User: My target is an AsnC/Lrp ligand binding domain-containing transcription regulator from Actinomycetota, possibly just one domain of it: MLTAFVLISADVHSIPETAQAVADIDGVTEVYSCAGDVDVIAKIRVRDHDAIAEVVTNRINRLQGVTHTTTHIAFRSYASKETEAGFSVGE

My starting design is a 68-residue minibinder: GPPEEEEVIVFINISGMNPAQIAATVVRAFREHPKNEDIREFLENFKKKHYSADTAPAFAEFERIANQ

Computed backbone of the complex, before any changes:
């Protein structure tokens, strides 16, 4: 499985609609509306690079309101050992 | 406690790149992180679908590094 992050610029008047439409795309696992230079960040979890290209080119980039995307492949994620202890059961 | 000294997370921007550019960029990351198995697996899988005259130099470099 391959993880990628797509940083999305969107028409300011359609950011909530764009974020929801992105979230509905198969292969997109998380979507965040952002303040700042990037409007929406999507986490993609797919089998390979061709699947990333399909999601970005044929789904995200074709959404009305999407003006620009930047795609980053992530090859490893890390969690702090203290995060395990700080993730108290019960919240 | 101090943050763990973890292997560096490798983020690679592939926006707008063709397969030869992607292969070359990822091989450059592999050279700097030759023990990163996720980069190795990406390159092995990418080679299966995108081997061509344009990508061959990148995959030759990949094989040289992988066999070190």
């Amino acid at each position: 499985m391959l993880t990628a992050f797509v940083l999305i610029s969107a028409d300011v008047h359609s950011i909530p609609e764009t974020a929801q439409a992105v979230a509905d795309i198969d292969g997109v696992t998380e979507v965040y509306s952002c303040a700042g230079d990037v409007d929406v960040i999507a986490k993609i979890r797919v089998r390979d690079h061709d699947a990333i290209a399909e999601v970005v080119t044929n789904r995200i980039n074709r959404l009305q309101g999407v003006t620009h995307t930047t795609t980053h492949i992530a090859f490893r994620s890390y969690a702090s050992k203290e995060t395990e202890a700080g993730f108290s059961v019960g919240e | 406690g101090p943050p763990e000294e973890e292997e560096v997370i490798v983020f690679i921007n592939i926006s707008g790149m063709n397969p030869a550019q992607i292969a070359a960029t990822v091989v450059r990351a592999f050279r700097e992180h030759p023990k990163n198995e996720d980069i190795r697996e990406f390159l092995e899988n990418f080679k299966k679908k995108h081997y061509s005259a344009d990508t061959a130099p990148a995959f030759a470099e990949f094989e040289r590094i992988a066999n070190q």

How does it sit on the target?

Reply: It has no reliably predicted placement. All structures and outcomes here are computed, not measured.

User: Would the binder's Ile12Val variant be preferred over the start?

Reply: Yes, it is predicted to bind better and becomes the running best. The binder now has a defined pose, with Val12, in its strand, pairing backbone to backbone with target Ile73 and resting against target Phe75. Valine keeps isoleucine's strand-friendly branching with one carbon fewer, which may fit more easily.

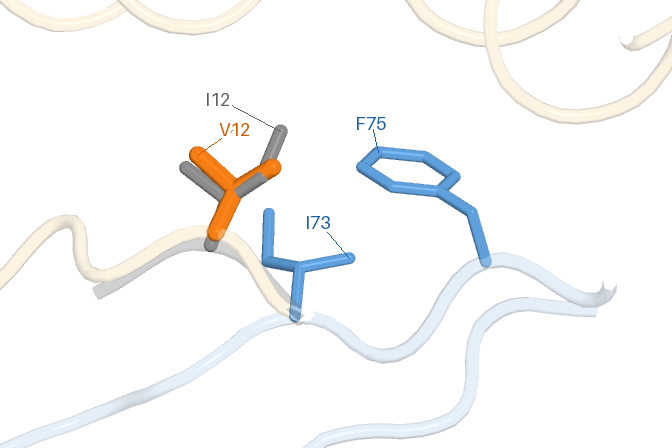
Ile12Val near target Ile73 and Phe75, with the old binder overlaid on the new pose, the old side chain gray, the new orange and target residues blue. Throughout, dashed lines are the polar contacts of just the one model drawn; some don't hold up in repeat predictions, and the text doesn't count them.

User: What is the expected effect of Glu7Tyr?

Reply: Essentially none, so Glu7 stays. This strand residue trades a salt bridge with target Arg76 for packing against target Arg76, Tyr78 and Ala79. The ring's contacts may roughly repay the lost charge pair.

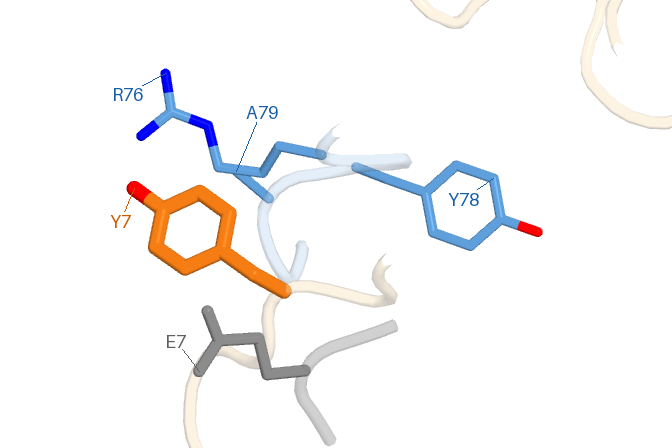
Glu7Tyr beside target Arg76, Tyr78 and Ala79, with the old binder overlaid on the new pose.

User: I only have budget for improvements. Does Ser15Asp qualify?

Reply: It doesn't; predicted binding goes down. In a binder loop, Ser15 touches target Thr70 and hydrogen-bonds to the backbone of target Thr71. With aspartate, the pose becomes uncertain, perhaps because a carboxylate cannot donate a hydrogen bond as a hydroxyl can.

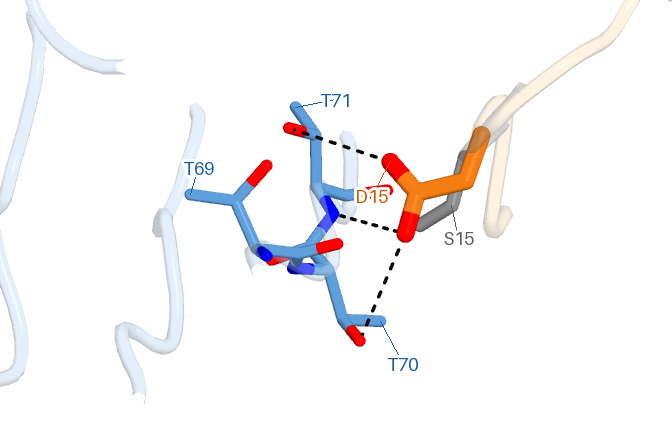
Ser15Asp with target Thr69, Thr70 and Thr71.

User: Is Ser15Thr favourable or unfavourable?

Reply: Strongly favourable in the predictions, and it joins the running best. Threonine keeps both of serine's contacts, and its extra methyl may steady the loop. Elsewhere, binder Asp38 gains packing against target Arg76, while binder Ile9 and Phe11 lose theirs with target Ala74 and His72, respectively. These shifts don't readily explain so large a gain.

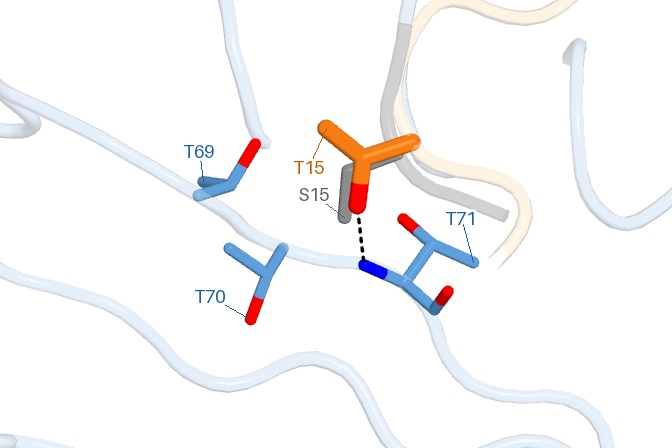
Ser15Thr with target Thr69, Thr70 and Thr71.

User: Is Phe11Glu a neutral change?

Reply: No, it is predicted to be highly detrimental. From the binder's strand, Phe11 lies against target Phe5 and Ala74, whereas glutamate only grazes target His72, Ile73 and Ala74. A charged group is probably a poor cover for that nonpolar patch.

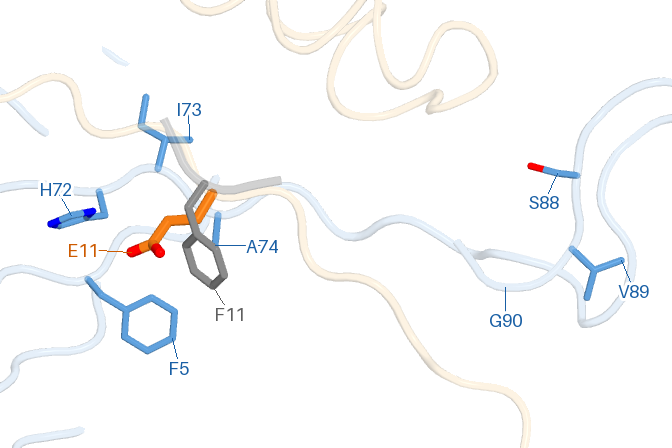
Phe11Glu amid target residues including Phe5, His72, Ile73 and Ala74.

User: Would Glu4Gly be preferred over the running best?

Reply: Yes, modelled binding improves, and it is carried forward. Neither residue at this loop position holds a steady target contact in this round, but binder Lys49 gains a salt bridge with target Asp48. The benefit may be indirect, through greater flexibility or less negative charge.

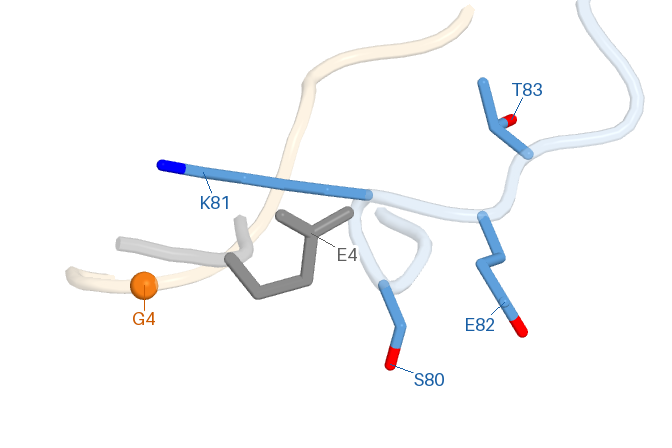
Glu4Gly with target Ser80, Lys81, Glu82 and Thr83.

User: What should I expect from Gly1Phe?

Reply: It is expected to diminish binding. At the binder's tip, Gly1 just brushes target Tyr78, and phenylalanine finds no lasting partner. An exposed greasy ring may be a liability, though the contacts say little.

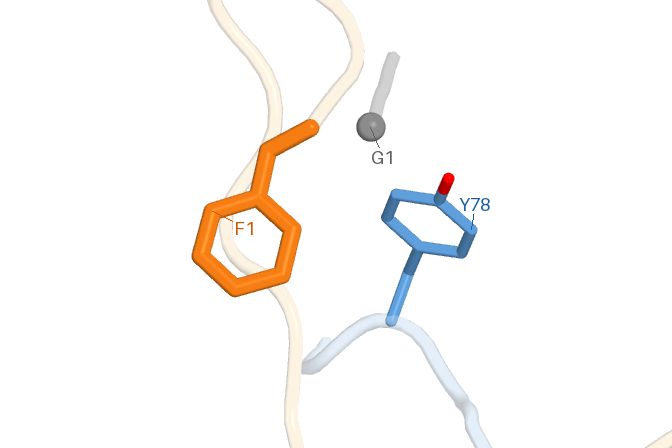
Gly1Phe with target Tyr78.

User: Does Asn36Ser qualify as an improvement?

Reply: It does; predicted binding goes up, making the running best Glu4Gly/Ile12Val/Ser15Thr/Asn36Ser. This loop residue still touches target Ser77 and adds a hydrogen bond to the backbone of target Arg76, which the shorter side chain may be better placed to make. Binder Gly4 also gains a backbone hydrogen bond with target Lys81, and binder Val8 settles against target Ser77 and Tyr78.

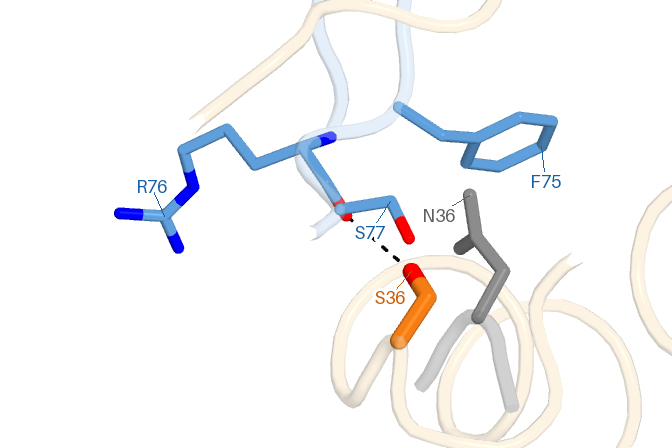
Asn36Ser beside target Phe75, Arg76 and Ser77.

User: State whether His33Leu is favourable or unfavourable.

Reply: Very unfavourable, by prediction. His33, in a binder loop, both touches and hydrogen-bonds to target Ser77. Leucine's side chain cannot make that bond, which may be why the variant has no dependable pose.

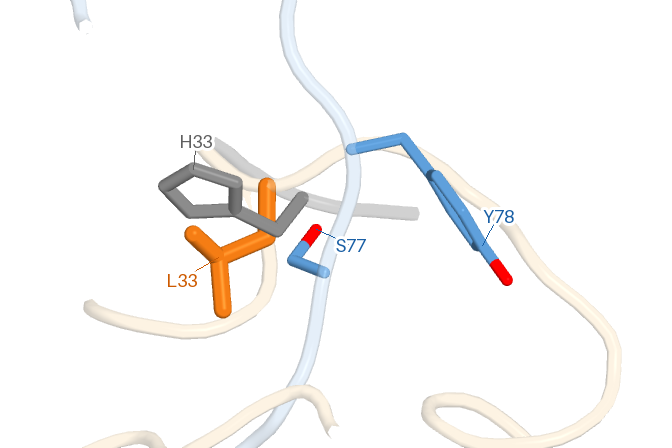
His33Leu near target Ser77 and Tyr78, with the variant overlaid on the earlier design's pose.

User: Is Ile39Met neutral for binding?

Reply: Yes, it is modelled as neutral, so Ile39 stays. Both residues reach target Phe75 from the binder's second helix, suggesting that a flexible nonpolar chain serves as well as a branched one.

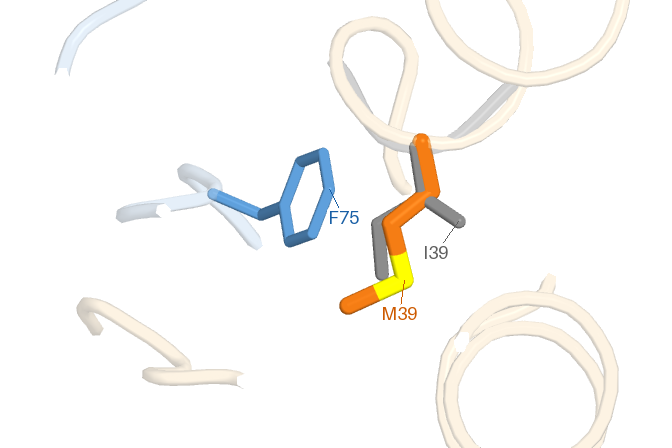
Ile39Met beside target Phe75.

User: Would Asn13Thr be preferred over the running best?

Reply: No, the running best is predicted to bind far better. This strand residue keeps its packing against target His72 and adds a hydrogen bond to it. Binder Glu7, Phe11 and Met17 also gain contacts with target Arg76, His72 and Ala53, respectively. However, binder Thr15 loses its hold on target Thr70 and Thr71, which may outweigh all those additions.

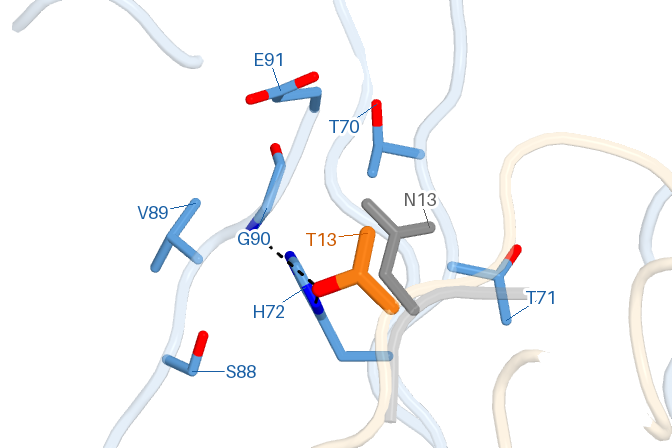
Asn13Thr amid target residues including Thr70, Thr71 and His72.

User: What is the expected effect of Ile22Tyr?

Reply: It is expected to diminish binding sharply. Ile22, in the binder's first helix, leans on target His49. With tyrosine the binder cannot be placed reliably, possibly because the larger ring crowds that spot.

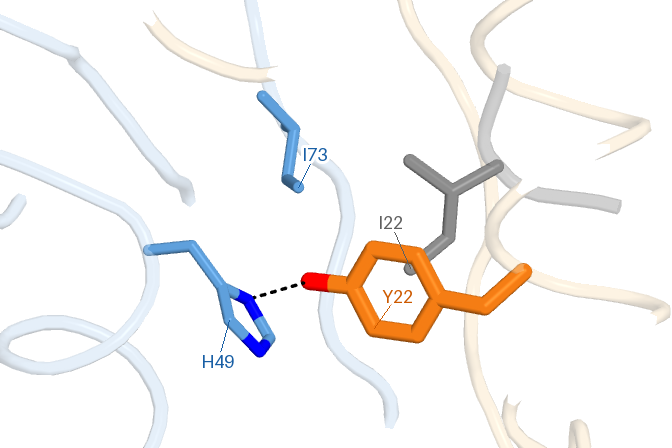
Ile22Tyr with target His49 and Ile73.

User: Does His50Asp earn a place in my budget?

Reply: It doesn't; predicted binding is flat. His50, in the binder's second helix, hydrogen-bonds to target Asp50, while the new aspartate makes no persistent contact. Binder Tyr51 now touches and hydrogen-bonds to that target residue, apparently compensating.

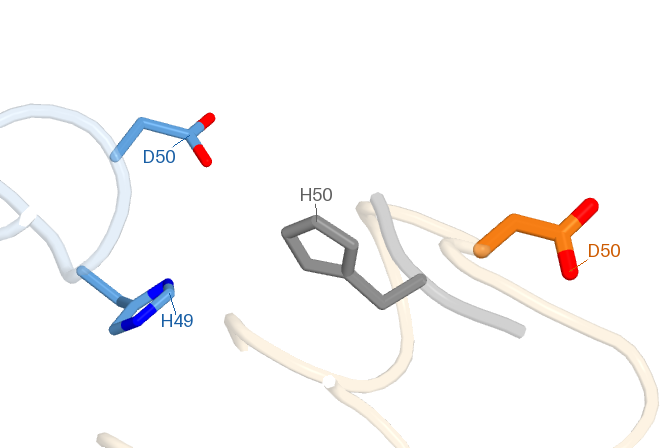
His50Asp with target His49 and Asp50.

User: Is Val12Phe favourable or unfavourable?

Reply: Strongly unfavourable in the predictions. The backbone bond to target Ile73 and packing against target Phe75 both persist, though binder Ile9 loses contact with target Ala74. That hardly explains the size of the drop, but valine also outperforms isoleucine, suggesting that room is limited.

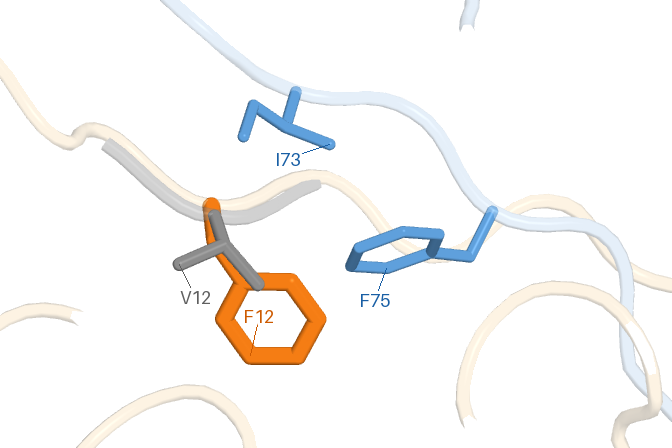
Val12Phe beside target Ile73 and Phe75.

User: Is Asp38Glu a neutral substitution?

Reply: Yes, it is computed as neutral, so Asp38 stays in the second helix. Glutamate still touches target Arg76 and bonds to its backbone, but gives up the salt bridge to it and the packing against target Phe75. Binder Glu7 picks up a salt bridge with that arginine, perhaps balancing the loss.

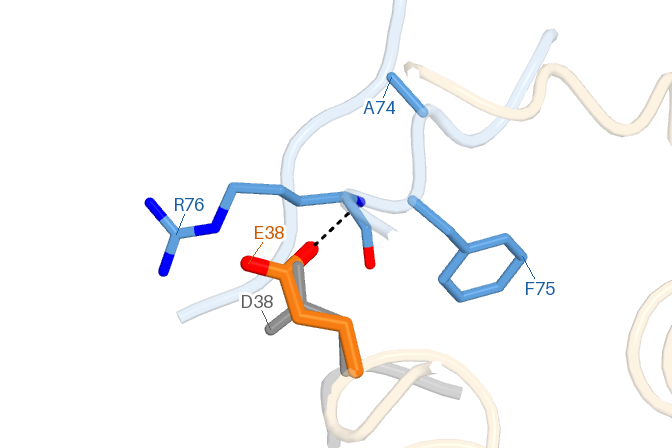
Asp38Glu near target Ala74, Phe75 and Arg76.

User: Would Asn13Tyr be preferred for engaging the target?

Reply: No, its predicted binding is far weaker than the running best's. Tyrosine keeps the contact with target His72 and also reaches target Thr70, so the contacts don't explain the result. Since threonine fares badly too, asparagine's particular shape and polarity may matter.

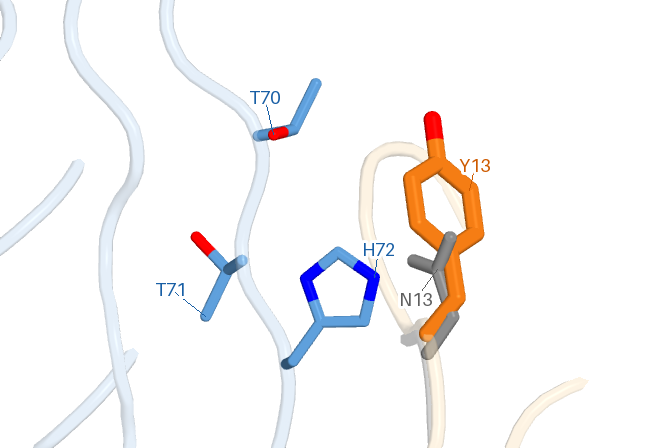
Asn13Tyr with target Thr70, Thr71 and His72.

User: What effect should Ile39Leu have?

Reply: It is expected to have no real effect, and it is not kept. Leucine meets target Phe75 as isoleucine does, although binder Val26 loses contact with that ring. As with methionine, a similarly sized nonpolar side chain seems sufficient.

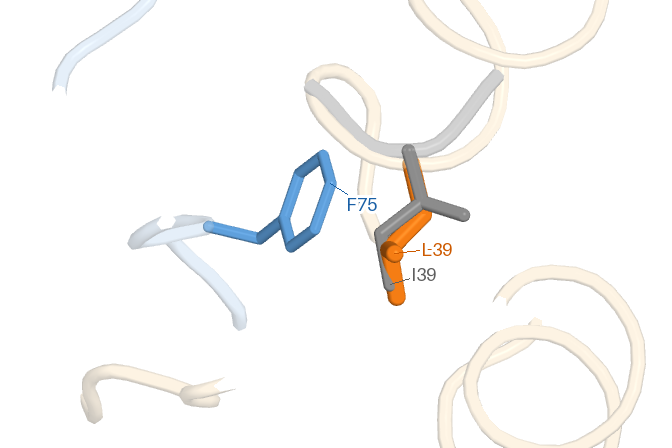
Ile39Leu beside target Phe75.

User: Which design is best overall?

Reply: Glu4Gly/Ile12Val/Ser15Thr/Asn36Ser, which has a confidently modelled interface and is predicted to bind far better than the start: GPPGEEEVIVFVNITGMNPAQIAATVVRAFREHPKSEDIREFLENFKKKHYSADTAPAFAEFERIANQ

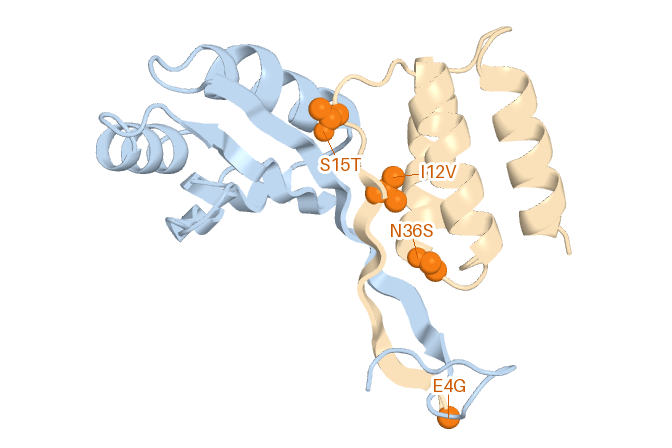
The whole final complex, with the target pale blue, the binder pale orange and side chains that differ from the start as orange spheres.

User: What does this target want from a binder?

Reply: The predictions favour a binder that extends along the target's strand, pairing backbone to backbone. Binder residues 4, 6, 8, 10, 12 and 14 bond to target Lys81, Ala79, Ser77, Phe75, Ile73 and Thr71, respectively. Along that stretch of the binder, the preferred residues are glycine at 4, phenylalanine at 11, a compact valine at 12, asparagine at 13 and a hydroxyl-bearing residue at 15, ideally threonine.

Nonpolar binder side chains at 12, 26, 39 and 42 gather around target Phe75, with isoleucine, leucine and methionine all acceptable at 39. Around target Arg76 and Ser77, the predictions favour hydrogen-bonding partners such as binder His33 and Ser36. Binder positions 7, 38 and 50 tolerate the substitutions tried, possibly because other contacts compensate.

They disfavour large rings at binder positions 1, 12, 13 and 22, negative charge at 11 or 15, threonine at 13 and leucine at 33. Extra contacts alone do not ensure better predicted binding, and the best results come from small side chains that appear to fit closely around the paired strands.